Designing a minibinder against a thioredoxin-like protein from Hydrogenophilus

Target, the Hydrogenophilus thioredoxin-like protein: MLFLIVSPAFAAPTEPISKTHTEIPPATDLAADGAWSKTTRKPILLYFERRECPYCVRAQRYLESVAQSRRDRARFRRIEADRADLPLIDFQGNPTHHAAFARVMKGTLTPTVMVVDGDGKPLAPPLIGLPDESFYSYYLEQLIEDGEAQLQHAANR

Starting binder: QGPFTDEEMRELQDKFQKEKDKFMEEKQEEKRKAKGGELTDEEKQAVQDEFMEQHLPKYEDEIDKRQ

Modelled complex:
């Protein structure tokens, strides 16, 4: 008589998460991200930053922490608002670059976080500038919740 | 005149952030004194929303004029 011992569901990986692993991925194909959002009904958070931005440096660890802890509820993408040399496919499938996309989205004051739908339409007022750092995670969570609520509201109309 | 250069944008960002920080500090202190205690997260968010409503449009207008 053969006994199969079935192990419980996968244990979490034991590998430590490196500091570089928590970085918010740069946007490359927002049409693909938009399709993901439409399929999953989960919002996209766009983080607009630039080089030589002290407020962006101060914001970064909070953004990376929330992005990692909430990856089941939202997809985060960073937009480098000063990089015309970084190519990007926008939400409509058109080629552009990060700097032009930031201008189109009005994400030129940095740091800025926007919650958007699968077409790149804002779902709530953006978080512009560096807030009180002790409450930055709270504001980011509120953006995700507002975006989720708007996506659910649109689905029920 | 053309769009803001990267340096002009950095200067505008610094101006925006300094005005925001000053508004938040002054308004929150005013409210702490009136209340006699610490502000809740909701009260702090309301102060930030007040700043954005009152002051963000002039910054957006400056950027839009340069397009």
């Amino acid at each position: 008589m053969l006994f199969l011992i079935v192990s419980p569901a996968f244990a979490a990986p034991t590998e430590p998460i490196s500091k570089t692993h928590t970085e918010i991925p740069p946007a490359t194909d927002l049409a693909a991200d938009g399709a993901w959002s439409k399929t999953t009904r989960k919002p996209i958070l766009l983080y607009f930053e630039r080089r030589e931005c002290p407020y962006c440096v101060r914001a970064q660890r909070y953004l990376e922490s929330v992005a990692q802890s909430r990856r089941d509820r939202a997809r985060f993408r960073r937009i480098e608002a000063d990089r015309a040399d970084l190519p990007l496919i926008d939400f409509q499938g058109n080629p552009t670059h990060h700097a032009a996309f930031a201008r189109v989205m009005k994400g030129t004051l940095t740091p800025t976080v926007m919650v958007v739908d699968g077409d790149g339409k804002p779902l709530a007022p953006p978080l512009i500038g560096l807030p009180d750092e002790s409450f930055y995670s709270y504001y980011l969570e509120q953006l995700i919740e507002d975006g989720e609520a708007q996506l659910q509201h649109a689905a029920n109309r | 005149q053309g769009p803001f250069t990267d340096e002009e944008m950095r200067e505008l960002q610094d101006k925006f952030q300094k005005e925001k920080d000053k508004f938040m500090e002054e308004k929150q202190e005013e409210k702490r004194k009136a209340k006699g205690g610490e502000l809740t997260d909701e009260e702090k968010q309301a102060v930030q929303d007040e700043f954005m409503e009152q002051h963000l449009p002039k910054y957006e207008d400056e950027i839009d004029k340069r397009q």

All structures and binding outcomes here were computed predictions, and experiments might show something different.

Round 1 applied Arg10Tyr + Ile63Lys + Asp64Asn to the starting binder. Arg10, in its first helix, had touched target Glu52. In its second helix, Ile63 had rested on target Leu109 and Asp64 had formed a salt bridge with target Lys106. Predicted binding was weaker, and the start remained the running best. The binder took a different pose, with Tyr10 hydrogen bonded to target Gln142, Lys63 against target Asp132, Ser134 and Phe135, and Asn64 without a steady partner. No single change could be blamed.

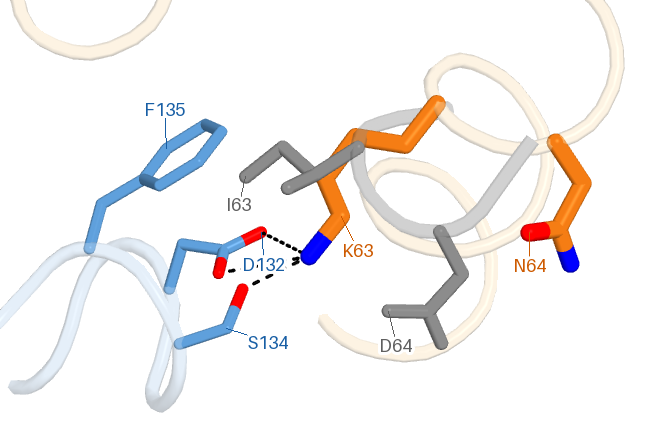
Ile63Lys and Asp64Asn with target Asp132, Ser134 and Phe135, the old binder overlaid on the new pose (old side chains gray, new orange, target blue). Throughout, dashed lines are the polar contacts of just the one model drawn; some don't hold up in repeat predictions, and the text doesn't count them.

Round 2 tried Asp64Glu, lengthening the acid that had paired with target Lys106. This was computed to be unfavorable and was dropped. Glu64 found no lasting partner, the pose shifted, and binder Met9 and Arg10 lost touch with target Leu109 and Glu52, respectively. Keeping the charge was apparently not enough to keep the geometry.

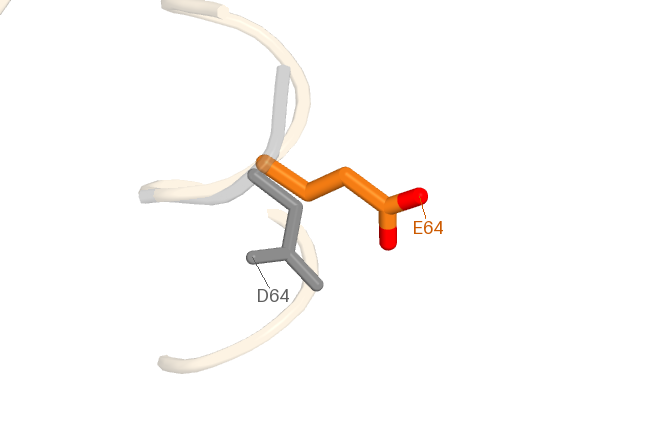
Asp64Glu, with the old binder overlaid on the new pose and no target residue near enough to draw.

Round 3 made Gln13Asp in the first helix, where the glutamine had hydrogen bonded to target Arg50 and Thr110 and touched target Leu109. Predicted affinity was about the same, so the running best stood. Asp13 formed a salt bridge with Arg50 and kept the Leu109 and Thr110 contacts. Binder Met9 lost contact with Leu109, perhaps offsetting the new charge pair.

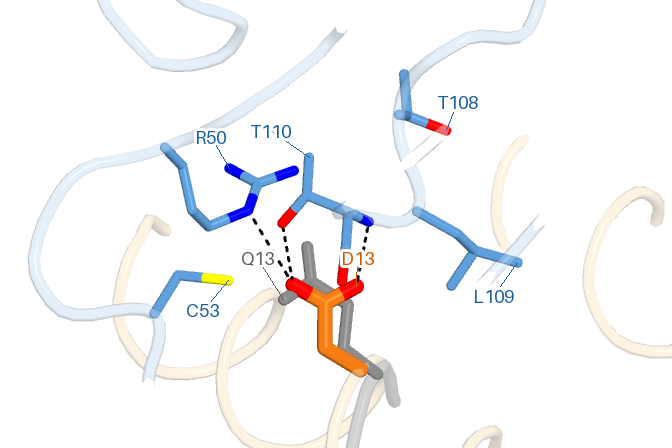
Gln13Asp with target Arg50, Leu109 and Thr110.

Round 4 introduced Lys20Gln in the first helix, where the lysine had hydrogen bonded to the backbone of target Leu130. The design ranked better and became the running best. Gln20 bonded to the backbones of target Ile128 and Leu130 and lay against target Pro131. An amide can both donate and accept hydrogen bonds, which probably suited this loop better than lysine, a donor only. Binder Met24 and Gln48 also reached Pro131, and binder Asp21 replaced Asp14 in bonding to target Tyr55.

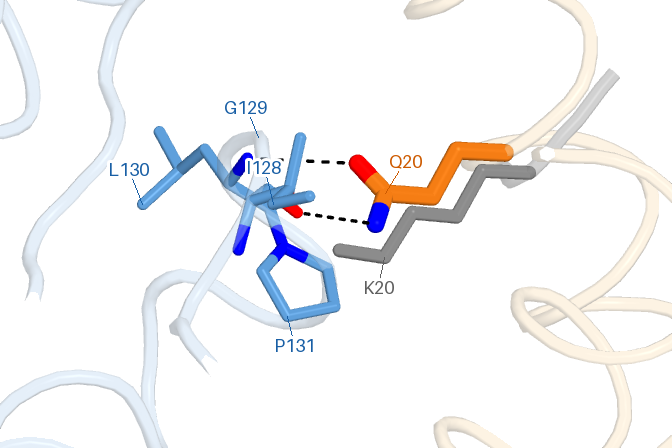
Lys20Gln with the target loop from Ile128 to Pro131.

Round 5 combined Met9Ile + Gln13Ser + Phe16Arg in the first helix. Met9 had touched target Arg50, Thr108 and Leu109, Gln13 had bonded to target Arg50 and Thr110, and Phe16 had covered target Leu109 and Ile128. Predicted affinity was lower, and the set was discarded. In a different pose, Ile9 met target Phe135, Tyr138 and Tyr139, Ser13 met Tyr139, and Arg16 met target Pro131. A charge facing a hydrophobic patch may have contributed, but it was not tested alone.

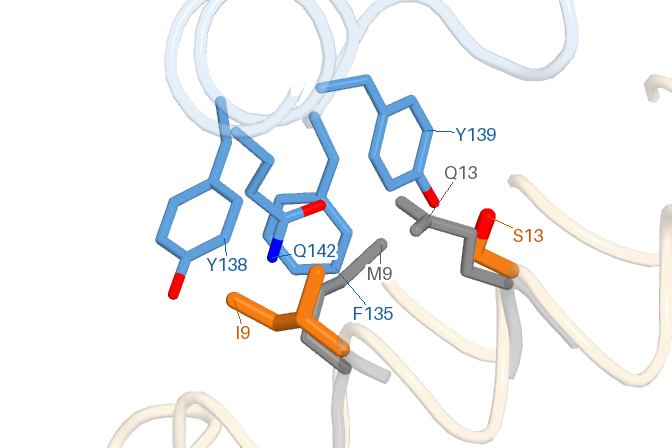
Met9Ile and Gln13Ser with target Phe135, Tyr138 and Tyr139, the old binder overlaid on the new pose.

Round 6 combined Gln13Asp + Gln20Met + Gln45Lys. Gln13 had bonded to target Arg50 and Thr110, Gln20 had held the target's loop backbone, and Gln45, in the second helix, had touched target Tyr139. Predicted binding was stronger, and all three changes entered the running best. Asp13 made a salt bridge with Arg50, Met20 lay along target Gly129 to Pro131 without hydrogen bonds, and Lys45 spanned target Tyr138 and Tyr139. Binder Asp21 and Met24 lost their contacts with target Tyr55 and Pro131. The salt bridge and wider aromatic contact may together have outweighed these losses.

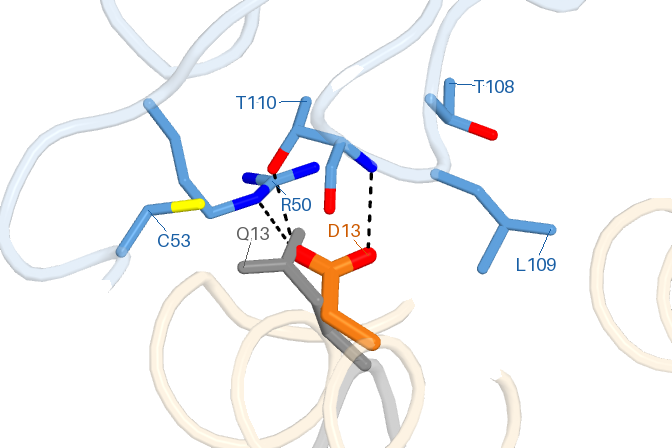
Gln13Asp beside target Arg50, Leu109 and Thr110.

Round 7 tried Arg10Tyr + Gln48Ile + Tyr59Phe. Arg10 had formed a salt bridge with target Glu52, while in the second helix Gln48 had touched target Pro131 and Tyr59 had grazed target Leu109. The design ranked about level and was not kept. Tyr10 leaned on target Glu52 and Pro54, Ile48 touched target Pro131 and Tyr139, and Phe59 stayed peripheral. Extra packing possibly balanced the lost salt bridge.

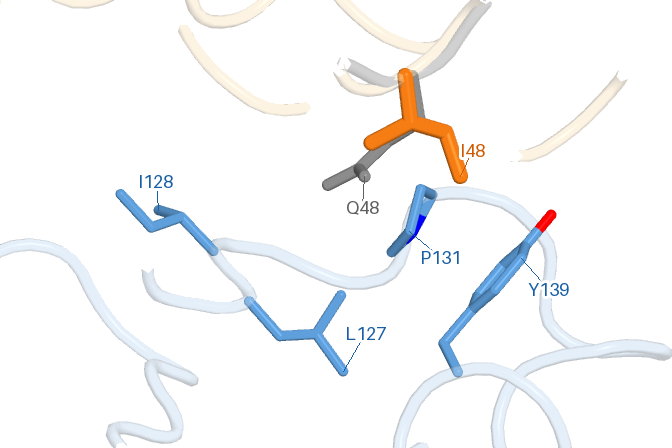
Gln48Ile with target Leu127, Ile128, Pro131 and Tyr139.

Round 8 made Asp41Met in the second helix, where the aspartate had rested against target Tyr138. The change was computed to be neutral and was left out. Met41 touched both Tyr138 and target Phe135, but binder Met20 lost contact with target Leu130, which may have cancelled any gain.

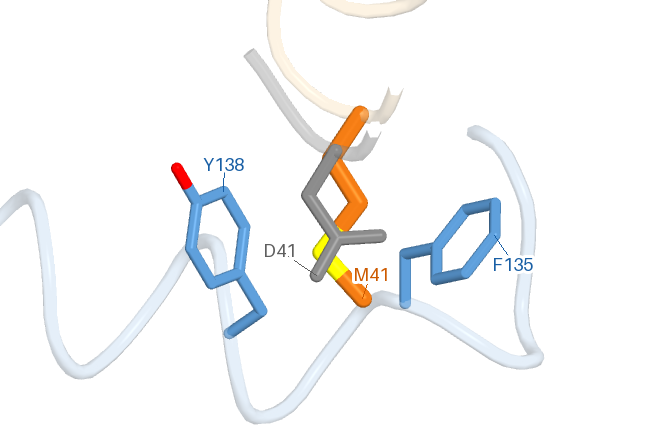
Asp41Met with target Phe135 and Tyr138.

Round 9 tested Asp6Glu in the first helix, where the aspartate had sat near the like charge of target Asp82. Predicted affinity was essentially unchanged, and Asp6 stayed. Glu6 reached a salt bridge with target Arg50 but also touched Asp82, so attraction and repulsion may have balanced.

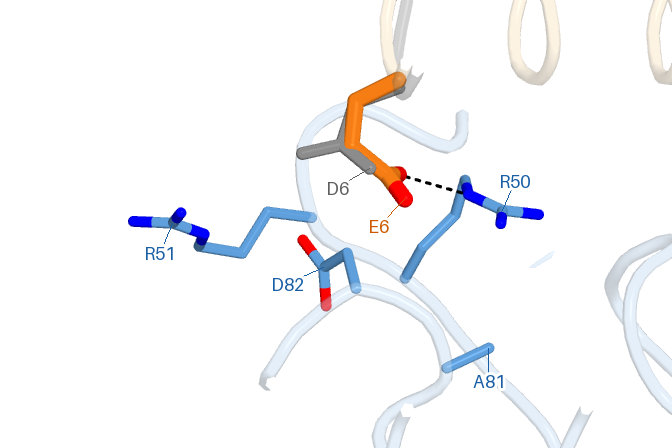
Asp6Glu with target Arg50 and Asp82.

Round 10 tried Asp41Ser, shortening the side chain that had touched target Tyr138. Predicted binding was similar, and the running best stood. Ser41 kept that contact, and binder Lys44 gained a salt bridge with target Asp132. With aspartate, methionine and serine ranking alike, position 41 seemed tolerant.

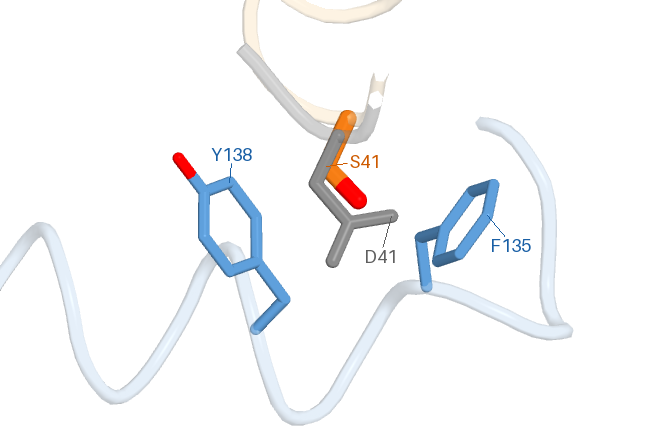
Asp41Ser with target Phe135 and Tyr138.

Round 11 made Glu42Tyr in the second helix, where the glutamate had only brushed target Tyr138. The ranking hardly moved, and Glu42 stayed. The new ring made equally little contact, probably because it lay at the edge of the interface.

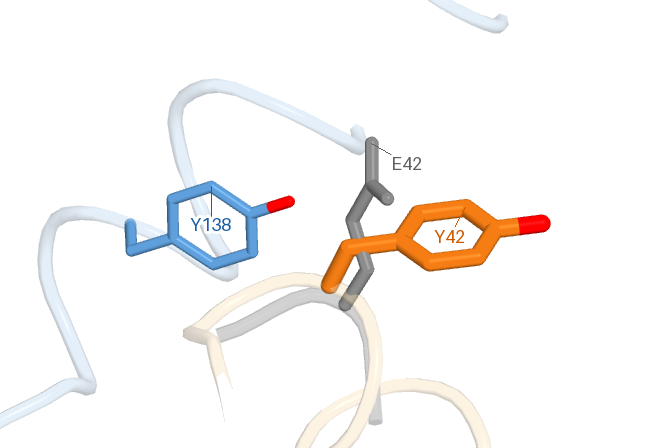
Glu42Tyr with target Tyr138.

Round 12 tested Asp14Ser in the first helix, where the aspartate by then only skimmed target Tyr55. This was computed to be neutral and was not adopted. Ser14 had no steady target contact, suggesting that there had been little to lose.

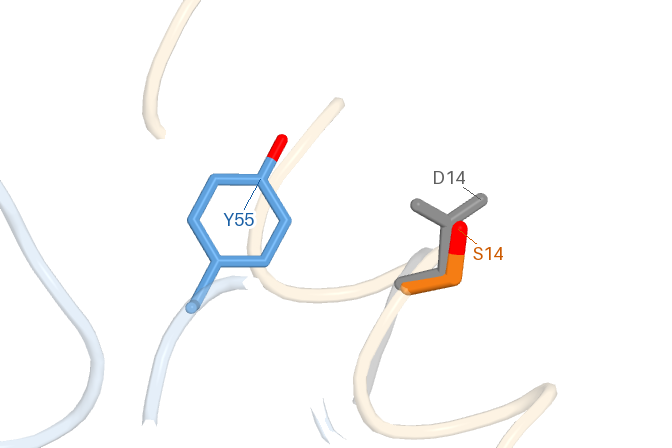
Asp14Ser with target Tyr55.

Round 13 made Asp64Gln, removing the charge that had paired with target Lys106. Predicted affinity held level, and Asp64 stayed. Gln64 had no steady partner, so the salt bridge appeared dispensable here. Its loss alone was therefore unlikely to explain the earlier Asp64Glu result.

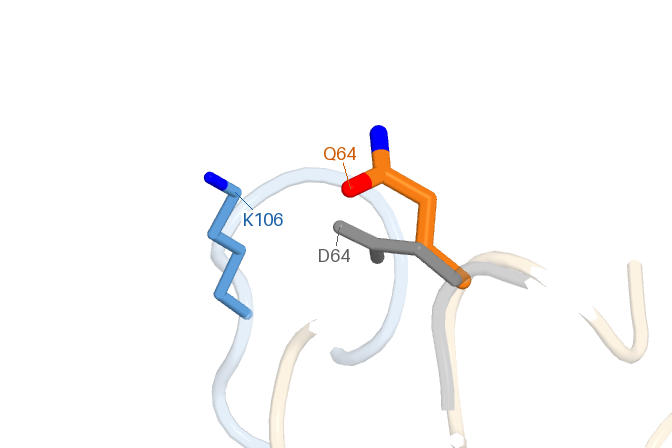
Asp64Gln with target Lys106.

Round 14 tried Met20Gln, where the methionine had lain along target Gly129, Leu130 and Pro131. Predicted affinity was higher, giving a new running best. Gln20 again bonded to the backbones of target Ile128 and Leu130. Binder Asp21 regained target Tyr55, and binder Met24 touched target Pro131 and Phe135. This single change suggested that the loop favored a hydrogen bonding partner, and that round 6 had improved despite its methionine.

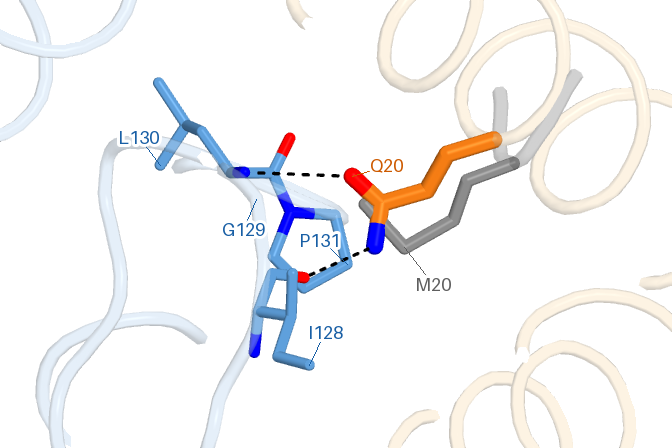
Met20Gln with the target loop from Ile128 to Pro131.

Round 15 combined Phe16Tyr + Gln20Phe + Gln48Leu. Phe16 had covered target Leu109 and Ile128, Gln20 had held the target's loop backbone, and Gln48 had touched target Pro131 and Tyr139. The design ranked worse and was set aside. Tyr16 added a hydrogen bond to the Ile128 backbone and Leu48 also reached target Leu127, but Phe20 touched only Pro131. The contacts just regained by binder Asp21 and Met24 disappeared. Losing the amide at position 20 was a plausible cause, though not an isolated one.

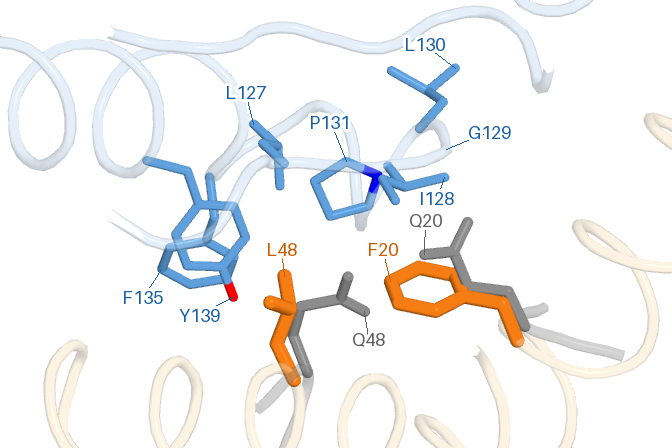
Gln20Phe and Gln48Leu with target Leu127 to Pro131, Phe135 and Tyr139.

Round 16 combined Asp13Ser + Gln17Phe + Met24Gln in the first helix. Asp13 had engaged target Arg50 and Thr110, Gln17 had touched target Tyr55 and bonded to the backbone of target Leu130, and Met24 had rested on target Pro131 and Phe135. The set was computed to be unfavorable and was dropped. Ser13 scarcely reached the target, Phe17 spread over target residues including Tyr55, Leu109 and Ile128 without the backbone bond, and Gln24 kept only Pro131. The added packing probably could not replace the lost polar contacts.

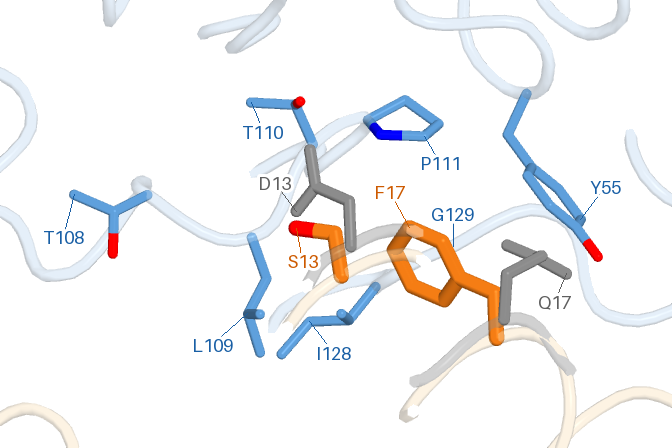
Gln17Phe and Asp13Ser with target Tyr55, Leu109, Thr110 and Ile128.

Round 17 tested Leu12Asn in the first helix, where the leucine had leaned on target Leu109. Predicted binding was about the same, and Leu12 stayed. Asn12 made only faint contact with Leu109, whose other hydrophobic neighbors may have sufficed.

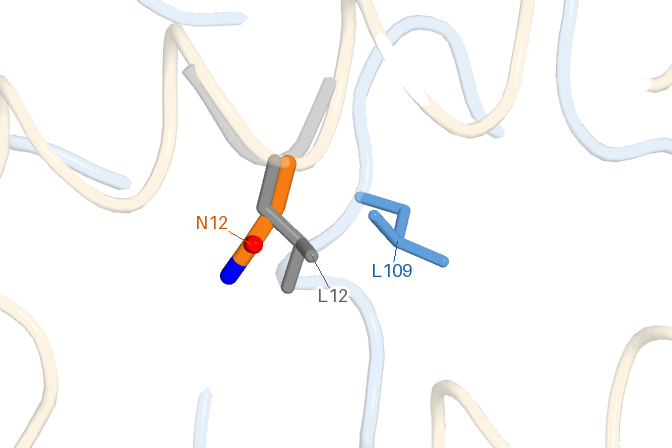
Leu12Asn with target Leu109.

The overall best came from round 14. It carried Gln13Asp + Lys20Gln + Gln45Lys, ranked far better than the start and had a confidently predicted interface.

Final binder: QGPFTDEEMRELDDKFQKEQDKFMEEKQEEKRKAKGGELTDEEKKAVQDEFMEQHLPKYEDEIDKRQ

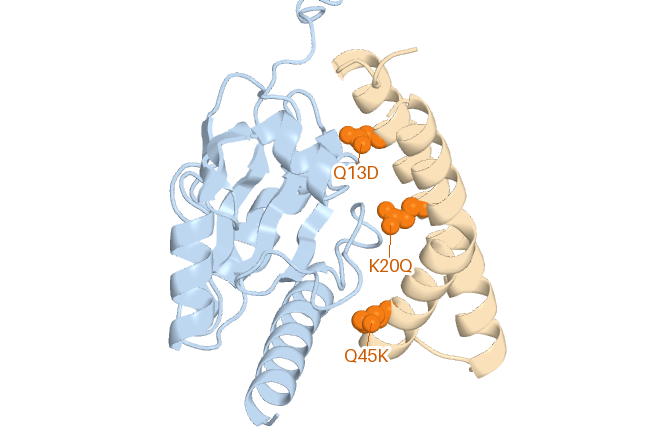
The final complex, with the target pale blue, the binder pale orange and the side chains changed from the start as orange spheres.

The predictions favored a binder that hydrogen bonded to the target's backbone at Ile128 and Leu130. Glutamine at binder position 20 had the clearest support, outranking lysine and methionine, and binder Gln17 held the same loop. Aspartate at 13, facing target Arg50 and Thr110, and lysine at 45, across target Tyr138 and Tyr139, were favored together, although the aspartate alone was neutral and the lysine was never tried alone. Hydrophobic binder residues Met9, Phe16, Met52, Leu56 and Ile63 covered the target patch at Leu109 and Ile128, while Met24 covered target Pro131 and Phe135.

Binder positions 6, 12, 14, 41 and 42 tolerated the changes tried without predicted gain. The predictions disfavored glutamate at 64, sets that placed a positive charge at hydrophobic position 16 or 63, and sets that traded the backbone-bonding glutamine at 17 or 20 for phenylalanine.